Student: The target is a VOC domain-containing protein from Actinomycetes, with this sequence: MSAGTFVNLPADDLDRAVEFFTALGFTAGPRQPGGESAQLTLGGATHLILHTPAAFAAFAGAGVCDTATSREVIVGLGVDRPERVDALVDAAVLAGGTSLGPGQDIGFGYMRGFRDLDGHQWSFLHVPG

The starting design is a 63-residue minibinder: DIEYVIVIPFDPEHSNINDPEFPKEGEENAKEQLKSRNGIDDPERLLKILEIFFEALKKQYSQ

In silico complex, binder last:
């Protein structure tokens, strides 16, 4: 079994959230109708597990964060080409996400961010090397 | 393709962009993730990734 990173986040509507991330090109795992979670493979050994808010709160033992005013996490994803940064954020916006502004050139790198349908913050970045 | 992932926990009481310790604390966590979970050992590459990621975040919050 390979080591991996599993990011767990709540989503109000699992079906719409899965559609959002698959529109970015991520791979959805099998789901059961009426299930309380969904899994996506983001690349490499990184997976996203989405839960209904009730299921998330129950297993976390705490309330779900209000992403309108707060963040639980910021997820950064490194990509192998700078044009992938724009392609992925543009796809996120077309799928209903919200851009966090124009891409930023920092030295040799390039980064853009967005909020998904549930308000969670994501960034894609390219760092040559 | 996705080469690596950085996950920054954002506790509102302890993770504030205006907190003088915010970049330092988040940077240490991200460095360990890049090394241990993503296999990035080269100190120069680690530094570049961290500098770009956190500088871009700071610019986003200051605007």
């Amino acid at each position: 079994m390979s080591a991996g990173t599993f990011v767990n986040l709540p989503a109000d509507d699992l079906d719409r959230a899965v559609e959002f991330f698959t529109a970015l090109g991520f791979t959805a795992g099998p789901r059961q109708p009426g299930g309380e979670s969904a899994q996506l493979t983001l690349g490499g050994a990184t997976h996203l597990i989405l839960h209904t808010p009730a299921a998330f709160a129950a297993f976390a033992g705490a309330g779900v964060c209000d992403t309108a005013t707060s963040r639980e996490v910021i997820v950064g994803l490194g990509v192998d080409r700078p044009e992938r940064v724009d392609a992925l954020v543009d796809a996120a916006v077309l799928a209903g996400g919200t851009s966090l502004g124009p891409g930023q050139d920092i030295g040799f790198g390039y980064m853009r961010g967005f909020r998904d349908l549930d308000g969670h913050q994501w960034s894609f970045l390219h760092v040559p090397g | 393709d996705i080469e690596y992932v950085i996950v920054i926990p954002f506790d509102p009481e302890h993770s504030n962009i205006n907190d003088p310790e915010f970049p330092k604390e988040g940077e240490e966590n991200a460095k360990e993730q890049l090394k241990s979970r993503n296999g990035i050992d080269d100190p120069e590459r680690l530094l570049k990734i961290l500098e770009i990621f956190f500088e871009a975040l700071k610019k986003q919050y200051s605007q």

Where do the two meet?

Tutor: All the structures and binding outcomes here are computed predictions, not measurements. The binder lays its strand alongside a target strand, making backbone hydrogen bonds to target I74, G76 and G78. At one end, binder I2 nestles among target F26, L77 and F124. At the other, binder F10 lies against target R71, E72 and I74. The binder's second helix covers a largely nonpolar patch that includes target I106, M111, L125 and V127.

Student: Call the best design so far the parent. What does V5A+L47E do to the starting design?

Tutor: It gives a better predicted binder, which becomes the parent. On the binder strand, A5 keeps valine's contacts with target T5 and T46 but no longer reaches L77. Position 47, in the second helix, has no lasting target contact before or after. Glutamate may suit an exposed spot better than leucine, but the changes come together, so neither can claim the gain.

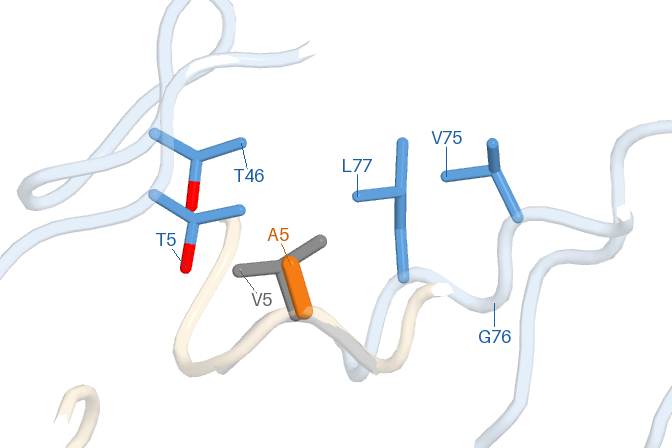
V5A near target T5, T46 and L77, with the old side chain gray, the new one orange and target residues blue. Dashes in these pictures mark polar contacts in a single prediction; only those that persist from model to model count as bonds in the text.

Student: How about R45M+Y61A?

Tutor: The pair is computed to be about neutral, so the parent stays. Both changes lie in the second helix. M45 touches target V127 and G129 but lacks arginine's hydrogen bonds to the V127 and P128 backbone, while A61 gives up tyrosine's bond to target Q121. Those bonds may be dispensable, or new contacts, such as binder I6 with target L125, may compensate.

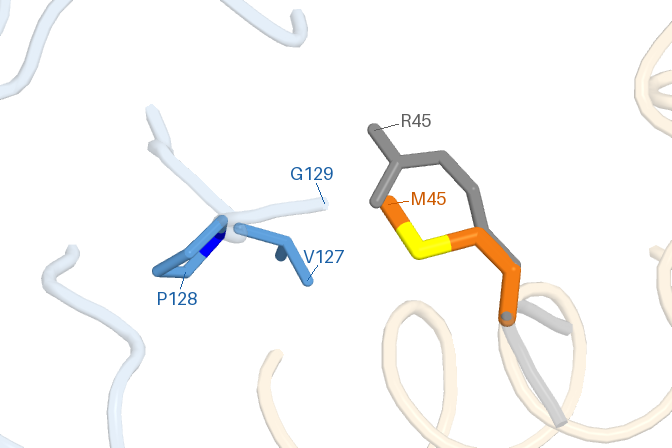
R45M beside target V127, P128 and G129.

Student: And I8F on its own?

Tutor: That change is computed to be favorable and is carried forward. Either residue makes the same strand backbone bond to target I74. Elsewhere, binder D11 now meets target E72, and binder F53 trades target G76 for I74. The ring may adjust how the binder's strand and helix sit, though its own contacts don't explain the gain.

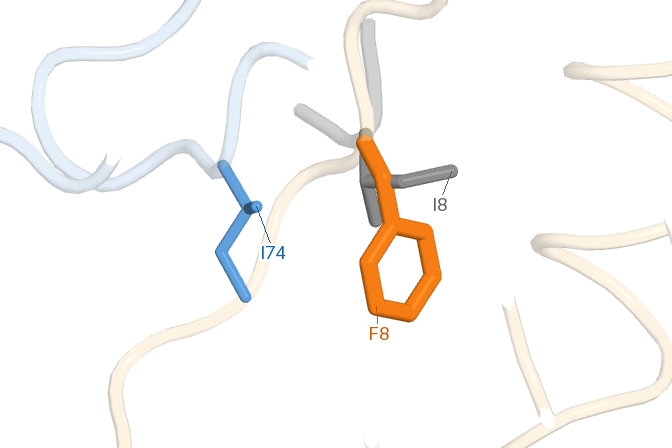
I8F next to target I74.

Student: What happens with A5W+E55F?

Tutor: This variant is a far poorer predicted binder and is dropped. W5 reaches well beyond alanine, to target V7, F26, V75, L77 and W122, while binder I2 loses target F26 and G43. In the helix, F55 only grazes target I106, which E55 rests against. Tryptophan plausibly crowds I2 out of place, but either change could be responsible.

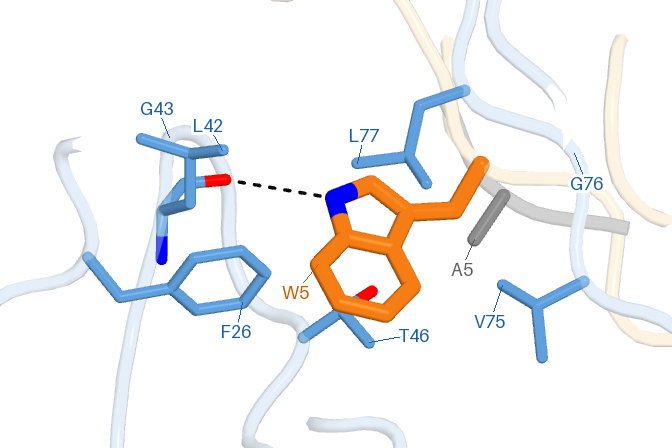
A5W among target F26, L42, T46, V75 and L77.

Student: What about A5V+I52V?

Tutor: Predicted binding is essentially unchanged, and the parent is kept. V5 regains target L77. In the second helix, V52 keeps isoleucine's contacts with target I106, G109 and V127 and adds F108, which binder K48 and E51 now also touch. Both changes could be harmless, or their effects could cancel.

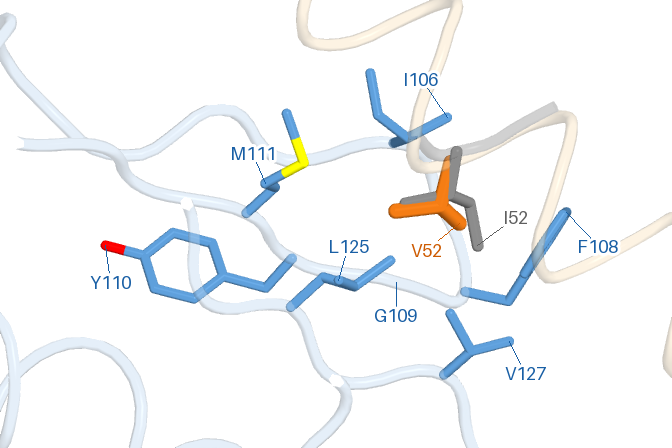
I52V with target I106, F108, G109 and V127.

Student: And D1S+I52V?

Tutor: Together they make a better predicted binder, the new parent. V52 again picks up target F108. At the binder's tip, D1 hydrogen-bonds through its backbone to target D80 but also puts two negative charges close together. S1 only brushes that area and has no side-chain charge. Relief of repulsion is a reasonable inference, although neither change is tested alone.

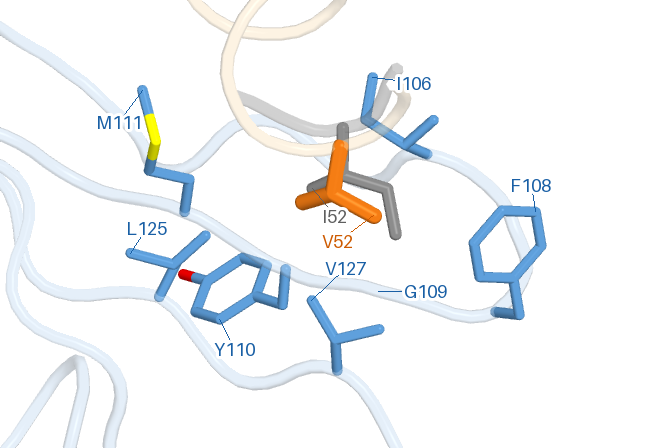
I52V facing target I106, F108, L125 and V127.

Student: How does E55I+Q60T fare?

Tutor: It is computed to be unfavorable, so neither helix change is kept. I55 touches target I106 just as glutamate does, whereas T60 loses glutamine's contact with target L100. The shorter reach may matter. Both new side chains also branch close to the backbone, which helices generally tolerate less well.

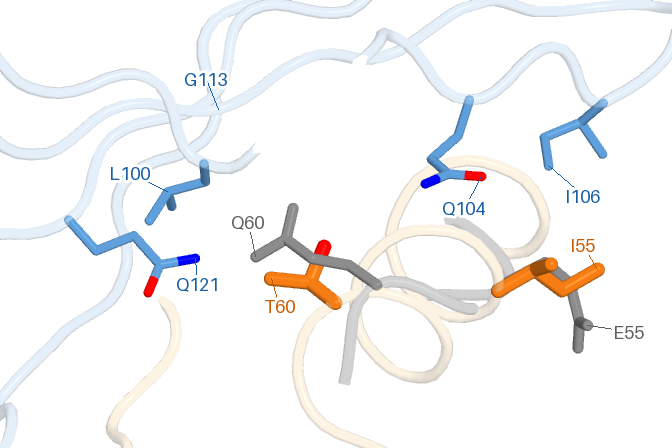
Q60T and E55I near target L100, Q104 and I106.

Student: What comes of F10D+Q63S?

Tutor: A much poorer predicted binder, which leaves the parent in place. In the loop after the strand, binder F10 bonds to the backbone of target E72 and leans on I74, and D10 holds neither contact. At the binder's far end, S63 loses a faint contact with target Q104. Replacing a nonpolar ring with an acid near target E72 looks the likelier cause, but the pair doesn't separate them.

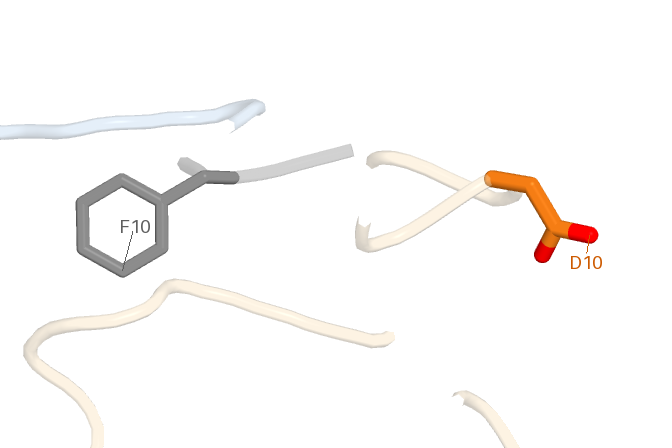
F10D, with the old binder overlaid on the new pose and no target residue near enough to draw.

Student: What does Y4G do?

Tutor: The change is computed to be unfavorable, and tyrosine stays. G4 preserves the strand's backbone bond to target G78 but loses the ring's packing against G78 and L125. Binder I2 also loses target F124, and binder E3 loses target V79. Glycine probably both removes useful surface and loosens the strand.

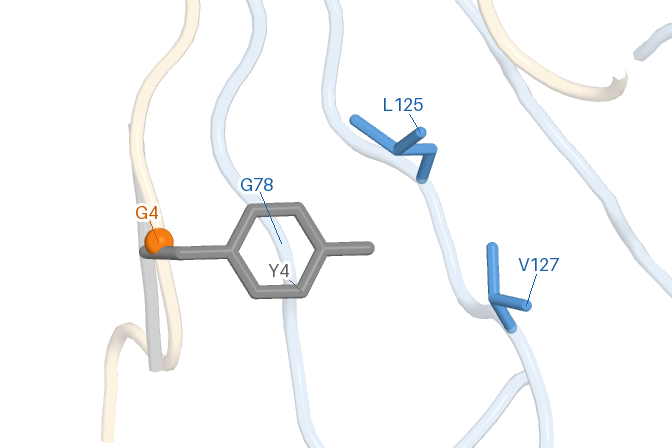
Y4G beside target G78, L125 and V127.

Student: And F10Y?

Tutor: It makes a poorer predicted binder and is set aside. Y10 retains the backbone bond to target E72, but rests against R71 instead of I74. Binder F53 loses target I74 too. The hydroxyl may draw the ring toward more polar surroundings. Both replacements at position 10 give up target I74, which suggests that nonpolar cover there matters.

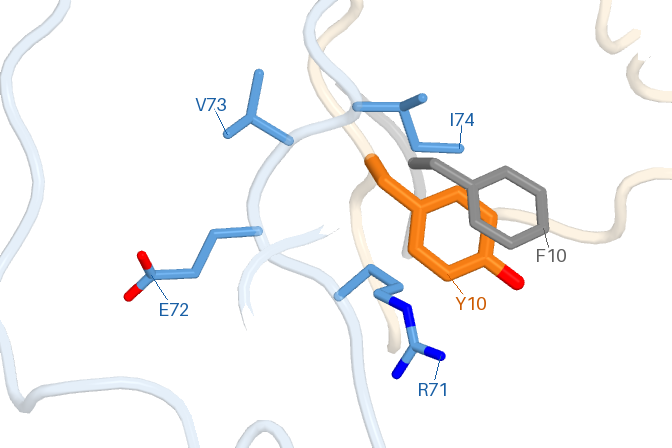
F10Y alongside target R71, E72, V73 and I74.

Student: What about P9A+P12G?

Tutor: This pair is computed to be unfavorable, so both prolines remain. At the strand's end, A9 skims target E72 and V73 much as proline does. In the following loop, G12 loses a slight touch on target E72. Such light contacts explain little. The prolines may instead stiffen the backbone around binder F10.

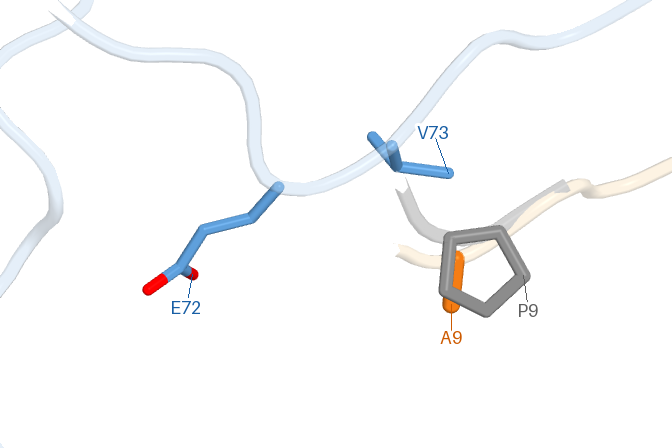
P9A near target E72 and V73.

Student: How does R37L+K48L compare?

Tutor: It is a better predicted binder and takes over as parent. In the first helix, L37 still touches target G4, but drops the hydrogen bonds to G4 and D66 and the contact with T67. In the second, L48 leaves target F108 and only grazes V127. These losses don't account for the gain. Leucine suits helices and might steady the binder's fold, but the share of each change is unknown.

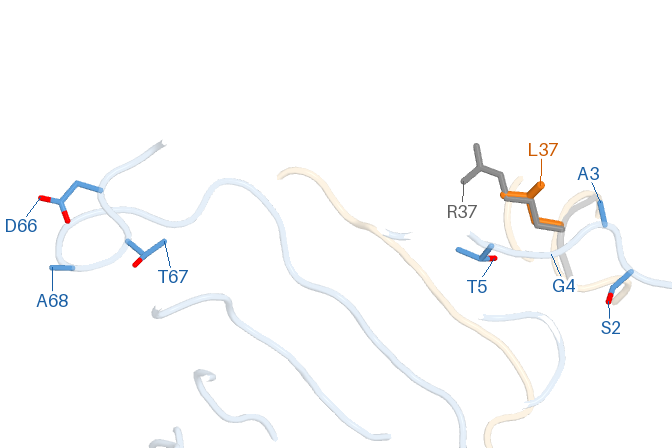
R37L with target G4, D66 and T67.

Student: What is the result of N18F+E25A?

Tutor: It is computed to be strongly unfavorable and is not adopted. Binder position 18 is in a loop and 25 is in the first helix, and neither holds a target contact before or after. Elsewhere, binder S1 loses the backbone bond it makes to target D80 in this parent, and binder F53 loses target I74. Any effect seems indirect, perhaps through the binder's shape.

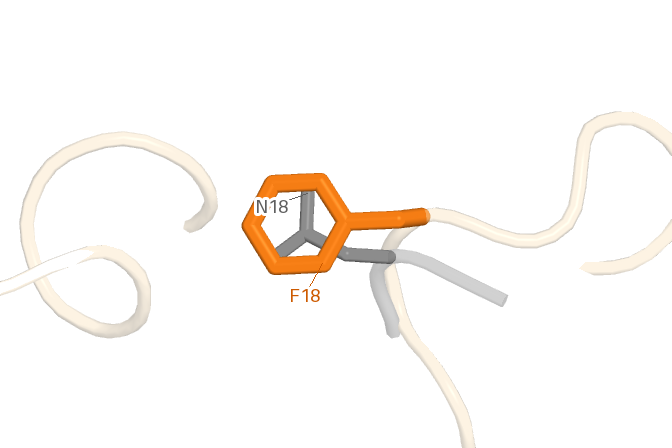
N18F, with no target residue close enough to show.

Student: And E13K+E25A?

Tutor: That variant is a far poorer predicted binder, so the parent stands. Loop position 13, like 25, makes no persistent target contact with either side chain. The same binder S1 and F53 contacts disappear, although binder I2 gains a backbone bond to target G44. Being common to both pairs makes E25A a suspect, without clearing E13K.

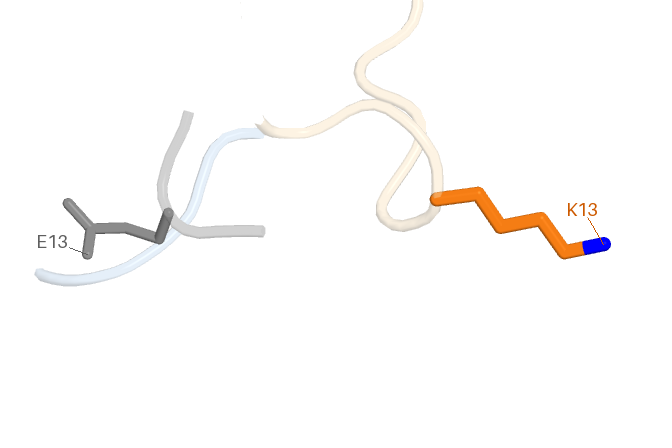
E13K, with the old binder superimposed on the new pose and no target residue within drawing range.

Student: What does N18F do alone?

Tutor: By itself it is computed to be unfavorable, and it is not kept. F18 just reaches target A68, while binder S1, Y4 and A5 lose their contacts with target D80, L125 and T5, respectively. Asparagine may support a loop shape that helps seat the strand. The setback is smaller than with N18F+E25A, which suggests E25A adds a cost of its own.

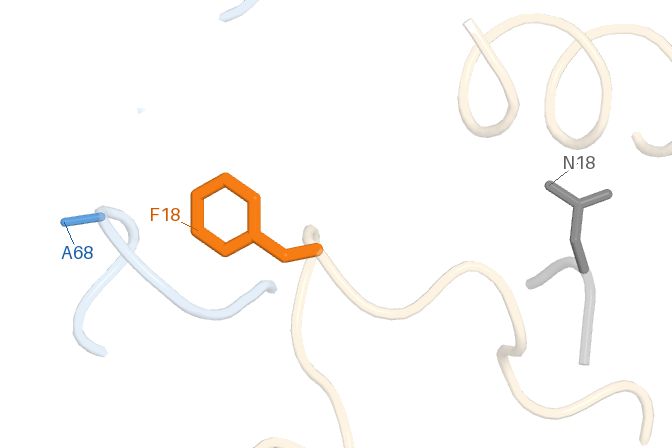
N18F near target A68, with the old binder overlaid on the new pose.

Student: How about L48R?

Tutor: Arginine yields a poorer predicted binder, so leucine stays. R48 settles against target F108, where L48 merely brushes V127. Binder E51 and V52 also gain target F108, but binder R45 loses its bonds to the backbone of target V127 and P128. The nearby positive charge may displace R45. Those lost bonds may not be the whole story, since R45M+Y61A lacks them and is about neutral.

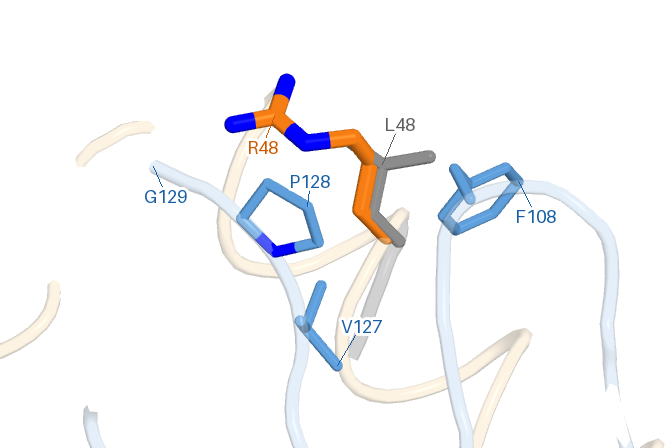
L48R beside target F108, V127, P128 and G129.

Student: Which design comes out best overall?

Tutor: The one carrying D1S+V5A+I8F+R37L+L47E+K48L+I52V. It is a far better predicted binder than the start, and its interface is modelled with confidence. Its sequence is: SIEYAIVFPFDPEHSNINDPEFPKEGEENAKEQLKSLNGIDDPERLELILEVFFEALKKQYSQ

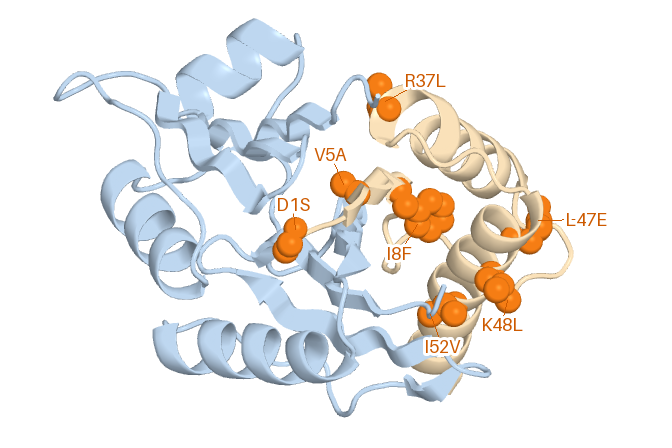
The whole final complex, with the target pale blue, the binder pale orange and side chains that differ from the start as orange spheres.

Student: So what does this target want from a binder?

Tutor: The predictions favor a strand that pairs with the target backbone from E72 to G78, with nonpolar side chains at both ends. Binder I2 fits among target F26, L77 and F124, the Y4 ring meets target L125, and F10 covers target I74. Binder position 5 suits a small side chain, and position 8 prefers phenylalanine to isoleucine. Along the second helix, nonpolar I49, V52, F53, A56 and L57 cover target I74, I106, M111, L125 and V127. A neutral residue near target D80 and leucines at binder 37 and 48 also belong to favored pairs of changes.

On the binder, the predictions argue against glycine at 4, a more polar residue at 10, phenylalanine at 18 and arginine at 48. Less certainly, because the changes come in pairs, they disfavor great bulk at 5 and 55, branching near the backbone at 55 and 60, and removing P9, P12 or E25. Extra contacts alone don't ensure better predicted binding, and residues away from the target can matter too.